Antibody edits against Pseudomonas prophage PssSM-02

A phenylalanine in a loop marks the site where an antibody Fv meets its target, a protein from Pseudomonas prophage PssSM-02. Every structure and binding outcome here is computed rather than measured.

Target sequence: MSFIVINTSNNFDPIHQMEFATVDEADAHAREIVTTQPQAVVRTAQLINTYTAKVTVTSKPVQIVPDSPAS

Starting antibody: VH: QVQLVQSGAEVKKPGASVKVSCKASGYTFTDDAINWVRQAPGQGLEWMGEILTGEDFIYYDEKFQGRVTMTRDTSISTAYMELSRLRSDDTAVYYCARAIEEDAHAMDYWGQGTTVTVSS VL: DIQMTQSPSFLSASVGDRVTITCRASRSVGTFLAWYQQKPEKAPKRLIYKASTLSSGVPSRFSGSGSGTEFTLTISSLQPEDFATYYCQQTFFYPLTFGQGTKLEIK

Predicted structure:
């Protein structure tokens, strides 16, 4: 399972581009961030699922309807 | 075109303050960060701090804590760096530089630099 | 603070040479490392960010590699316009420290 660290006070924190194998790793990073940035609010989280999609696009030729429509 | 245009050269006496401006154009000023970096004559680059112009977040390098103030005026897309109690070893070229979030603090566009000379 | 040490501090090479500059961090910075080129009297120019991503408009003869504590900048075939000072910077953790620079002279 993967863990992440969220610095809610600094969107530019590169920690947002990292994932950690253990909660202890994530916790250590979170503690280091608040030590350096004492006004920051930092959270740890566990990732549950990754979601991907497959999209199938189908097409059919447009058929030209004659000008005299039947009522 | 992203552009950062800095204020002109300054000559100051020890003990004074200097305020350098950095006017941004060509992007949404409040989306990105501004860094301040200085370079003493013949020396390397020295990072001073970062301000997130759209958020209430600033970080100063400890070496400048207490002497540096970074601000911005979002209405004119301008960042400022003020350094107080100037010493002769503050003589340097001062740069502002933009960082975007996806580049993780790496500074993609730099101002032309502002020479600050501190002499008695 | 994370200390960044470049080697060599000074390098002299000929046009067409392959040049490698090394940057070492005092602790892991992951892939969060940038390289800058600075010519005399000019602002630095970013060459590479996140260790290996080439900045837009930078010639493909420049490349970066590494992760953790050791990083390299390579110029595959040195050109006369590559005379400059090169800096690495870790972009992982405040303060965002630079290496001391590598001055490259072209013979």
């Amino acid at each position: 399972m993967s863990f992440i660290v969220i610095n809610t006070s600094n969107n530019f924190d590169p920690i947002h581009q990292m994932e950690f194998a253990t909660v202890d790793e994530a916790d250590a990073h979170a503690r280091e961030i608040v030590t350096t940035q004492p006004q920051a609010v930092v959270r740890t989280a566990q990732l549950i699922n990754t979601y991907t999609a497959k999209v199938t696009v189908t097409s059919k030729p447009v058929q030209i309807v004659p000008d005299s429509p039947a009522s | 075109q992203v552009q950062l245009v800095q204020s002109g050269a300054e000559v100051k006496k020890p003990g004074a303050s200097v305020k350098v401006s950095c006017k941004a154009s060509g992007y949404t000023f409040t989306d990105d960060a501004i860094n301040w970096v200085r370079q003493a004559p013949g020396q390397g680059l020295e990072w001073m701090g970062e301000i997130l112009t759209g958020e209430d977040f600033i970080y100063y390098d400890e070496k400048f804590q207490g002497r540096v103030t970074m601000t911005r005026d979002t209405s004119i897309s301008t960042a400022y760096m003020e350094l107080s109690r100037l010493r002769s070893d503050d003589t340097a070229v001062y740069y502002c530089a933009r960082a975007i979030e996806e580049d993780a603090h790496a500074m993609d566009y730099w101002g032309q630099g502002t020479t600050v000379t501190v002499s008695s | 603070d994370i200390q960044m040490t470049q080697s060599p501090s000074f390098l002299s090479a000929s046009v067409g040479d392959r040049v490698t500059i090394t940057c070492r961090a005092s602790r892991s910075v992951g892939t969060f490392l940038a390289w800058y080129q600075q010519k005399p009297e000019k602002a630095p120019k970013r060459l590479i960010y996140k260790a290996s991503t080439l900045s837009s408009g930078v010639p493909s003869r420049f490349s970066g590699s590494g992760s953790g504590t050791e990083f390299t900048l390579t110029i595959s075939s040195l050109q006369p316009e590559d005379f400059a000072t090169y800096y690495c910077q870790q972009t992982f953790f405040y303060p965002l420290t630079f290496g001391q620079g590598t001055k490259l002279e072209i013979k």

Antibody residues are marked HC for the heavy chain or LC for the light chain, and unmarked residues are the target's. Numbering runs sequentially along each chain.

At the start, the HC gathers around target F12 and its loop, while the LC mostly meets helical residues, including P14, Q17, M18 and E32. Each mutant is built from and compared with the reference, the best design so far.

Is the interaction with the target likely to be reinforced by A to F at HC position 33?

Prediction: No, likely undermined severely. HC A33, in CDR-H1, rests against target F12, and the mutant cannot be placed reliably on the target. A space that suits a methyl group probably has no room for a ring. The reference stays.

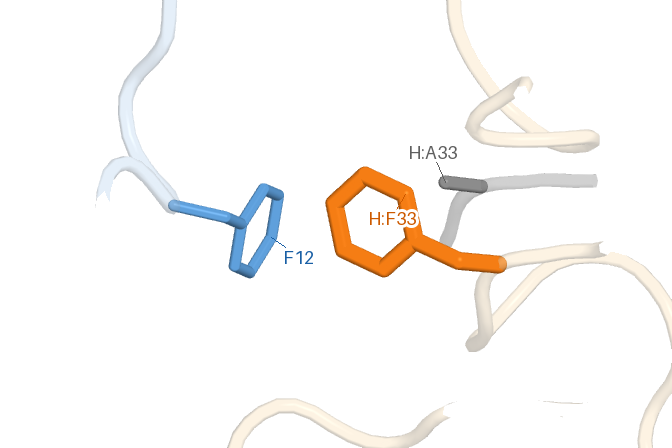
A to F at HC position 33 beside target F12, with the old side chain gray, the new one orange and the target blue. These views use one predicted model apiece and draw its polar contacts as dashes; the text follows the consensus of the predictions, so the two can differ.

In which direction does Y to A at HC position 59 push binding?

Prediction: Nowhere; it stays about level. This CDR-H2 position gives up target T36 and Q37. Elsewhere, LC F92 picks up I15 and H29 while LC F93 leaves I33, a rearrangement that may offset the missing ring. The edit is not kept.

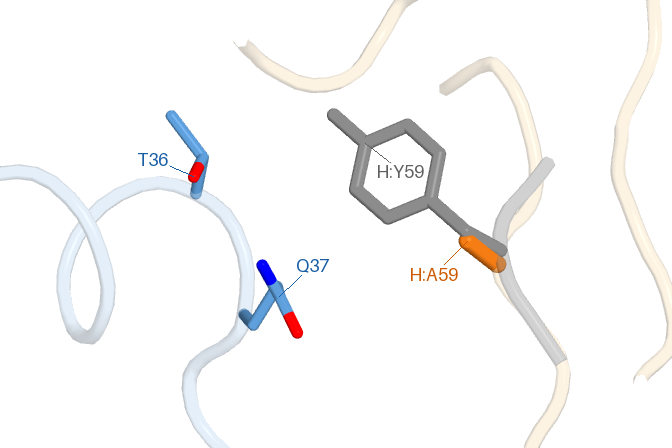
Y to A at HC position 59, with target T36 and Q37.

Are L to Y at HC position 52 and F to Y at HC position 57 together a help, a hindrance, or neither?

Prediction: A major hindrance. In CDR-H2, HC L52 lies against target N10 and F12, and HC F57 against S9, N10 and Q37. No dependable complex emerges for the mutant. Extra bulk or buried hydroxyls could be responsible, but neither edit can be singled out. Both are dropped.

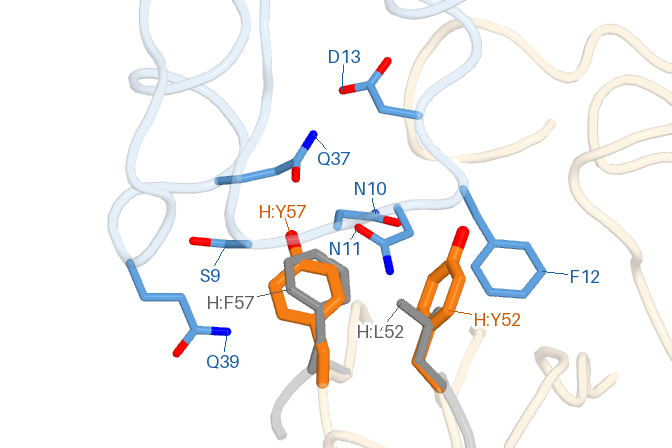
L to Y at HC position 52 and F to Y at HC position 57, overlaid on the reference pose near target S9, N10, F12 and Q37.

How is affinity affected by L to Y at HC position 52 with F to V at LC position 93?

Prediction: Affinity decreases sharply. LC F93, in CDR-L3, spans target E32, I33 and T36, a reach that valine probably lacks, though the mutant's placement is uncertain. Suspicion also falls on HC Y52, shared with the previous mutant but not tested alone. The reference stands.

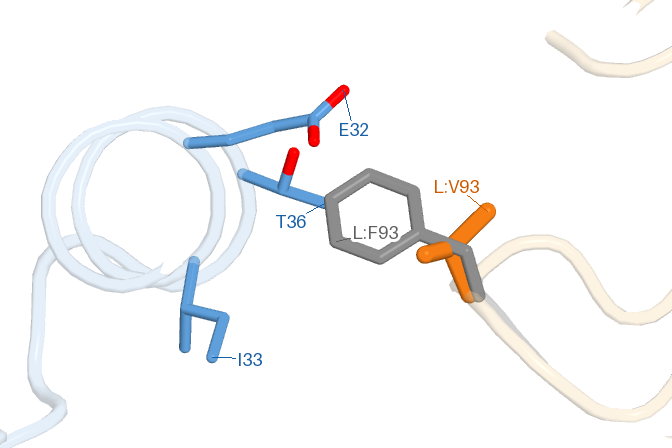
F to V at LC position 93, overlaid on the reference pose near target E32, I33 and T36.

Is the interaction likely to be reinforced by D to S at HC position 32 with R to Q at LC position 27?

Prediction: No, likely undermined badly. HC D32, in CDR-H1, only grazes target F12, whereas LC R27, in CDR-L1, forms a salt bridge with target E32. Neutral glutamine cannot supply that charge pairing, which may be why the mutant finds no convincing fit. The pair is set aside.

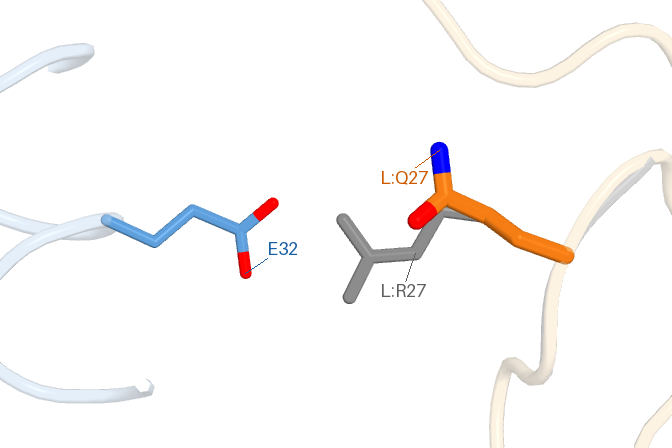
R to Q at LC position 27, overlaid on the reference pose near target E32.

In which direction does D to S at HC position 32 push binding on its own?

Prediction: Upward. Serine also just grazes target F12, but HC E55 now settles against N11 and HC A104 against P14. A smaller, uncharged residue may let the neighboring loops sit closer. This mutant becomes the reference, and it points to the loss of LC R27 as the previous mutant's problem.

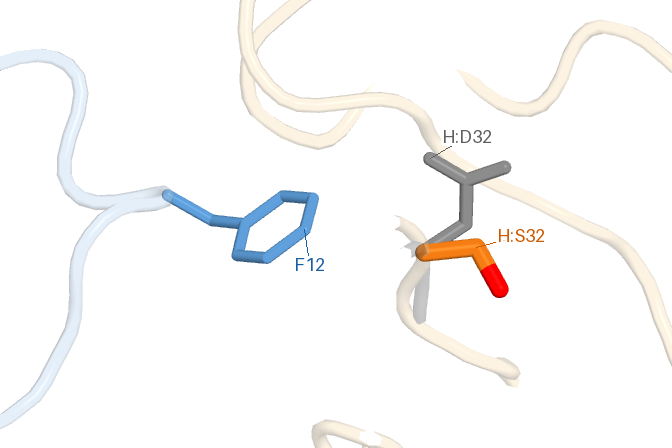
D to S at HC position 32, with target F12.

Is T to P at LC position 91 a help, a hindrance, or neither?

Prediction: A hindrance. Either residue at this CDR-L3 position scarcely reaches target P14, and LC F92 even gains contact with P14, so the contacts do not explain the decline. Proline may constrain the loop unfavorably. Threonine stays.

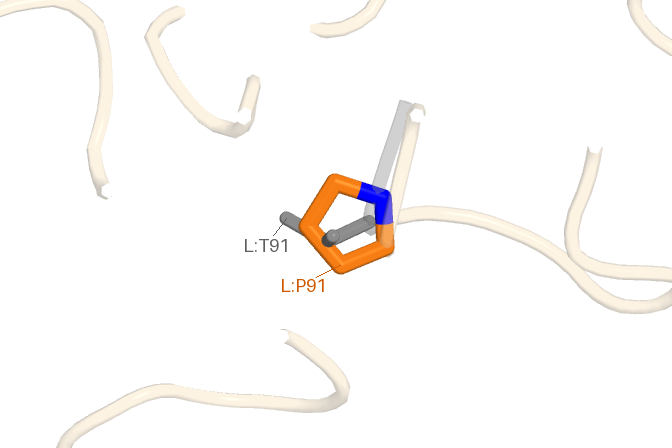
T to P at LC position 91, with no target residue near enough to draw.

What effect does F to R at LC position 32 have on affinity?

Prediction: Affinity decreases greatly. LC F32, in CDR-L1, covers target P14, Q17 and M18, and with arginine no trustworthy arrangement appears. The nonpolar proline and methionine probably suit a flat ring much better than a flexible, charged chain. The edit is discarded.

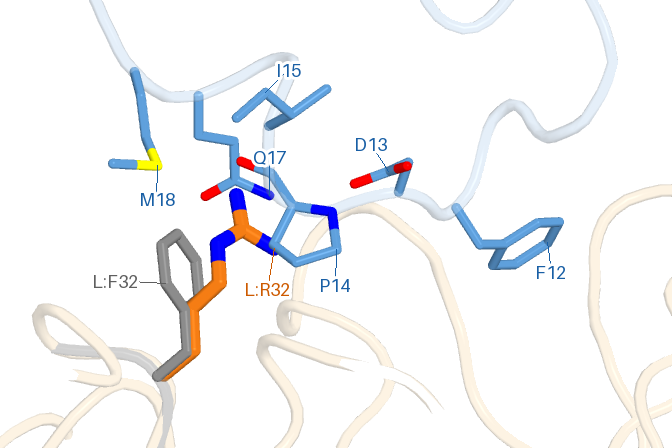
F to R at LC position 32, overlaid on the reference pose near target P14, Q17 and M18.

Is the interaction likely to be reinforced by A to G at HC position 104 with H to Y at HC position 105?

Prediction: No, likely much weakened. In CDR-H3, HC A104 touches target P14, and HC H105 touches both F12 and P14. The mutant has no well-defined placement. Glycine may loosen the loop, or tyrosine may crowd it. Neither is kept.

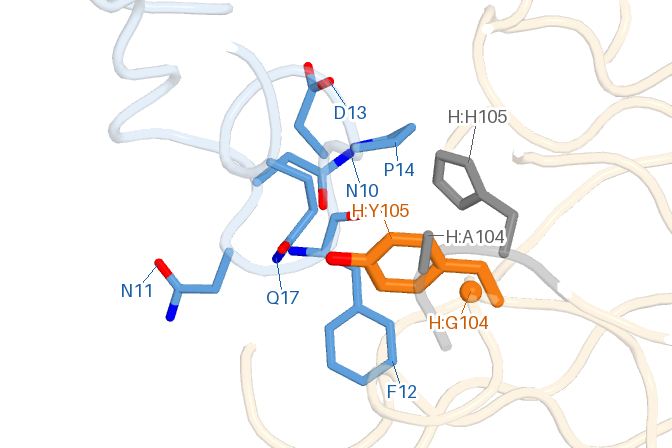
A to G at HC position 104 and H to Y at HC position 105, with target F12, P14 and their neighbors.

In which direction do E to R at HC position 55 and F to Q at LC position 92 push binding?

Prediction: Steeply downward. HC E55, in CDR-H2, hydrogen bonds to target N11, and LC F92 leans on M18. One edit reverses a charge, and the other puts a polar amide where a ring meets methionine. Either could explain why the mutant cannot be positioned with confidence. The reference holds.

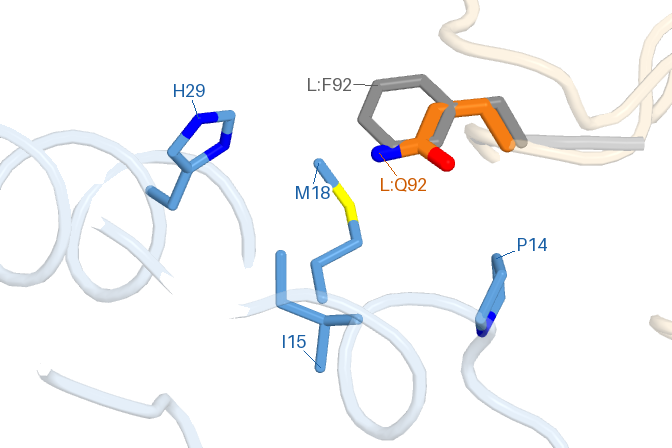
F to Q at LC position 92, overlaid on the reference pose near target P14, I15, M18 and H29.

What is the verdict on E to D at HC position 102 with G to Y at LC position 30: a help, a hindrance, or neither?

Prediction: A help. LC G30, in CDR-L1, has no lasting contact, but tyrosine reaches target M18 and H29 and hydrogen bonds to H29. HC position 102, in CDR-H3, keeps its backbone hydrogen bond to Q17. LC F92 gains P14, while HC Y59 loses T36 and LC F93 loses target E32 and I33. The tyrosine offers a plausible explanation, though its effect is not isolated. Both edits enter the reference.

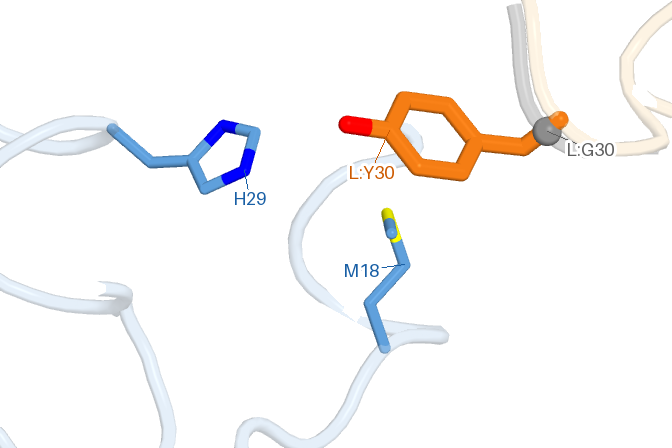
G to Y at LC position 30, with target M18 and H29.

How does affinity respond to E to S at HC position 55 with T to Y at LC position 91?

Prediction: Affinity increases. The short serine gives up glutamate's hydrogen bonds and packing with target N11, and HC E101, in CDR-H3, now hydrogen bonds to N11 instead. LC Y91, like threonine, only brushes P14. These contacts neither clearly explain the gain nor show which edit supplies it. This mutant becomes the reference.

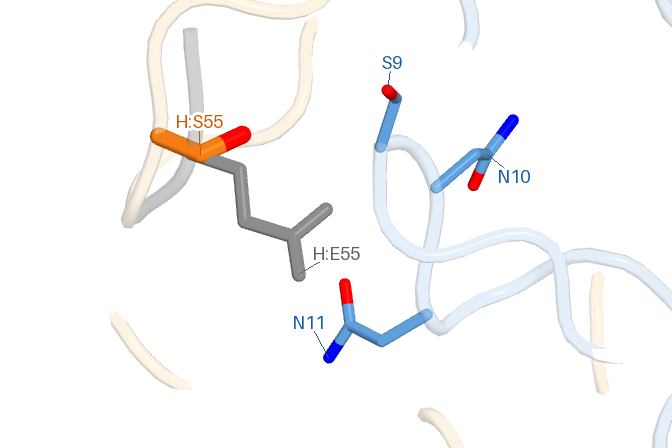
E to S at HC position 55, with target S9, N10 and N11.

Is the interaction likely to be reinforced by H to M at HC position 105?

Prediction: No, likely undermined. Histidine lies against target F12 and P14, whereas methionine retains only F12. A compact ring seems to bridge them better than a flexible chain. Histidine stays.

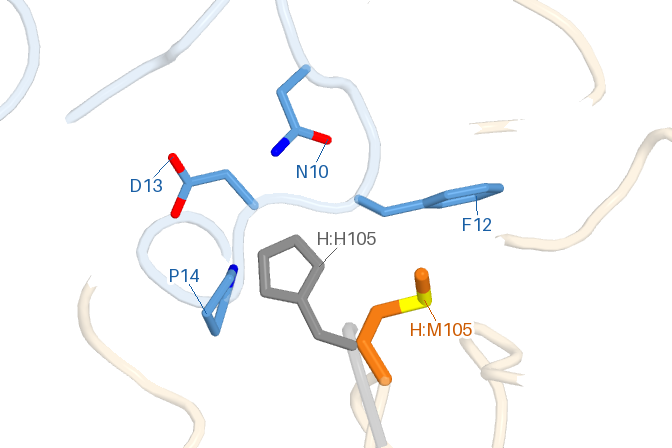
H to M at HC position 105, with target N10, F12, D13 and P14.

In which direction does S to R at HC position 32 push binding?

Prediction: Far downward. Contact with target F12 remains marginal, and HC F57 loses S9, a small change for so large a drop. Since serine outranks both aspartate and arginine, this position probably disfavors bulk or charge. Serine is retained.

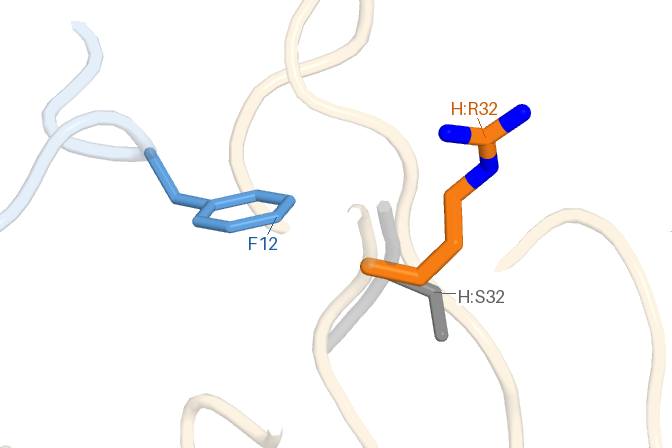
S to R at HC position 32, with target F12.

Are L to P at HC position 52 and E to L at HC position 101 a help, a hindrance, or neither?

Prediction: A serious hindrance. HC P52 keeps target F12 but loses N10. HC L101 still touches N11 and F12, but its nonpolar side chain cannot hydrogen bond to N11. HC D102 also loses its backbone bond to Q17, and a hydrogen bond gained between HC H105 and the F12 backbone apparently fails to compensate. Either edit may be responsible, and neither is kept.

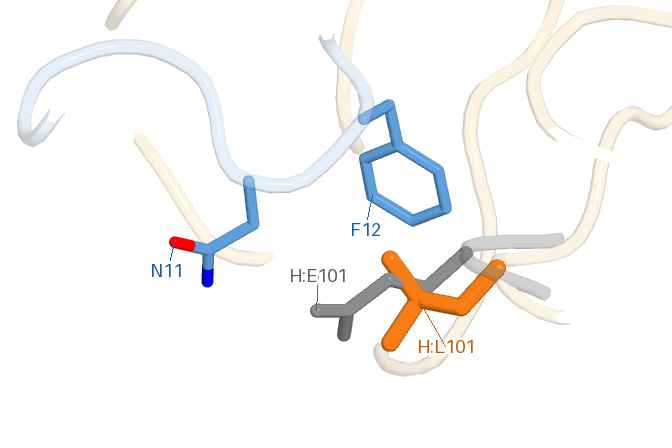
E to L at HC position 101, with target N11 and F12.

The best design overall carries HC S32, HC S55, HC D102, LC Y30 and LC Y91. It is predicted to bind far better than the start, with a confidently modelled interface.

Final antibody: VH: QVQLVQSGAEVKKPGASVKVSCKASGYTFTDSAINWVRQAPGQGLEWMGEILTGSDFIYYDEKFQGRVTMTRDTSISTAYMELSRLRSDDTAVYYCARAIEDDAHAMDYWGQGTTVTVSS VL: DIQMTQSPSFLSASVGDRVTITCRASRSVYTFLAWYQQKPEKAPKRLIYKASTLSSGVPSRFSGSGSGTEFTLTISSLQPEDFATYYCQQYFFYPLTFGQGTKLEIK

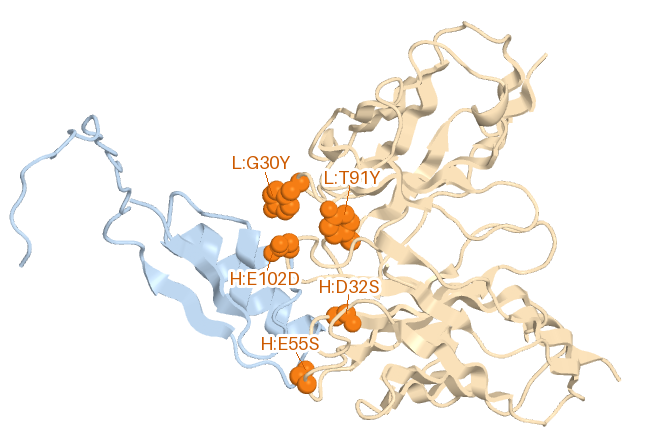
The final complex, with the target pale blue, the antibody pale orange and the side chains that differ from the start as orange spheres.

Around the target's F12 loop, the predictions favor a close fit: small HC A33, nonpolar HC L52 and HC F57, a hydrogen-bonding partner for N11 such as HC E101, and the compact ring of HC H105 across F12 and P14. At the edge, HC position 32 does best small and neutral.

Along the helices, they favor aromatic rings around target M18, most clearly LC F32, with LC Y30 and LC F92 supported only by paired edits. They also favor a positive charge at LC position 27, facing target E32. LC K50 and LC Y94 hydrogen bond to Q17 and N10 respectively but are untested, while HC Y59 appears dispensable.

The predictions argue against bulk at HC position 33, charge at position 32 of either antibody chain, methionine at HC position 105 and proline at LC position 91. Less certainly, they also argue against replacing HC L52, since every mutant that does so fares much worse.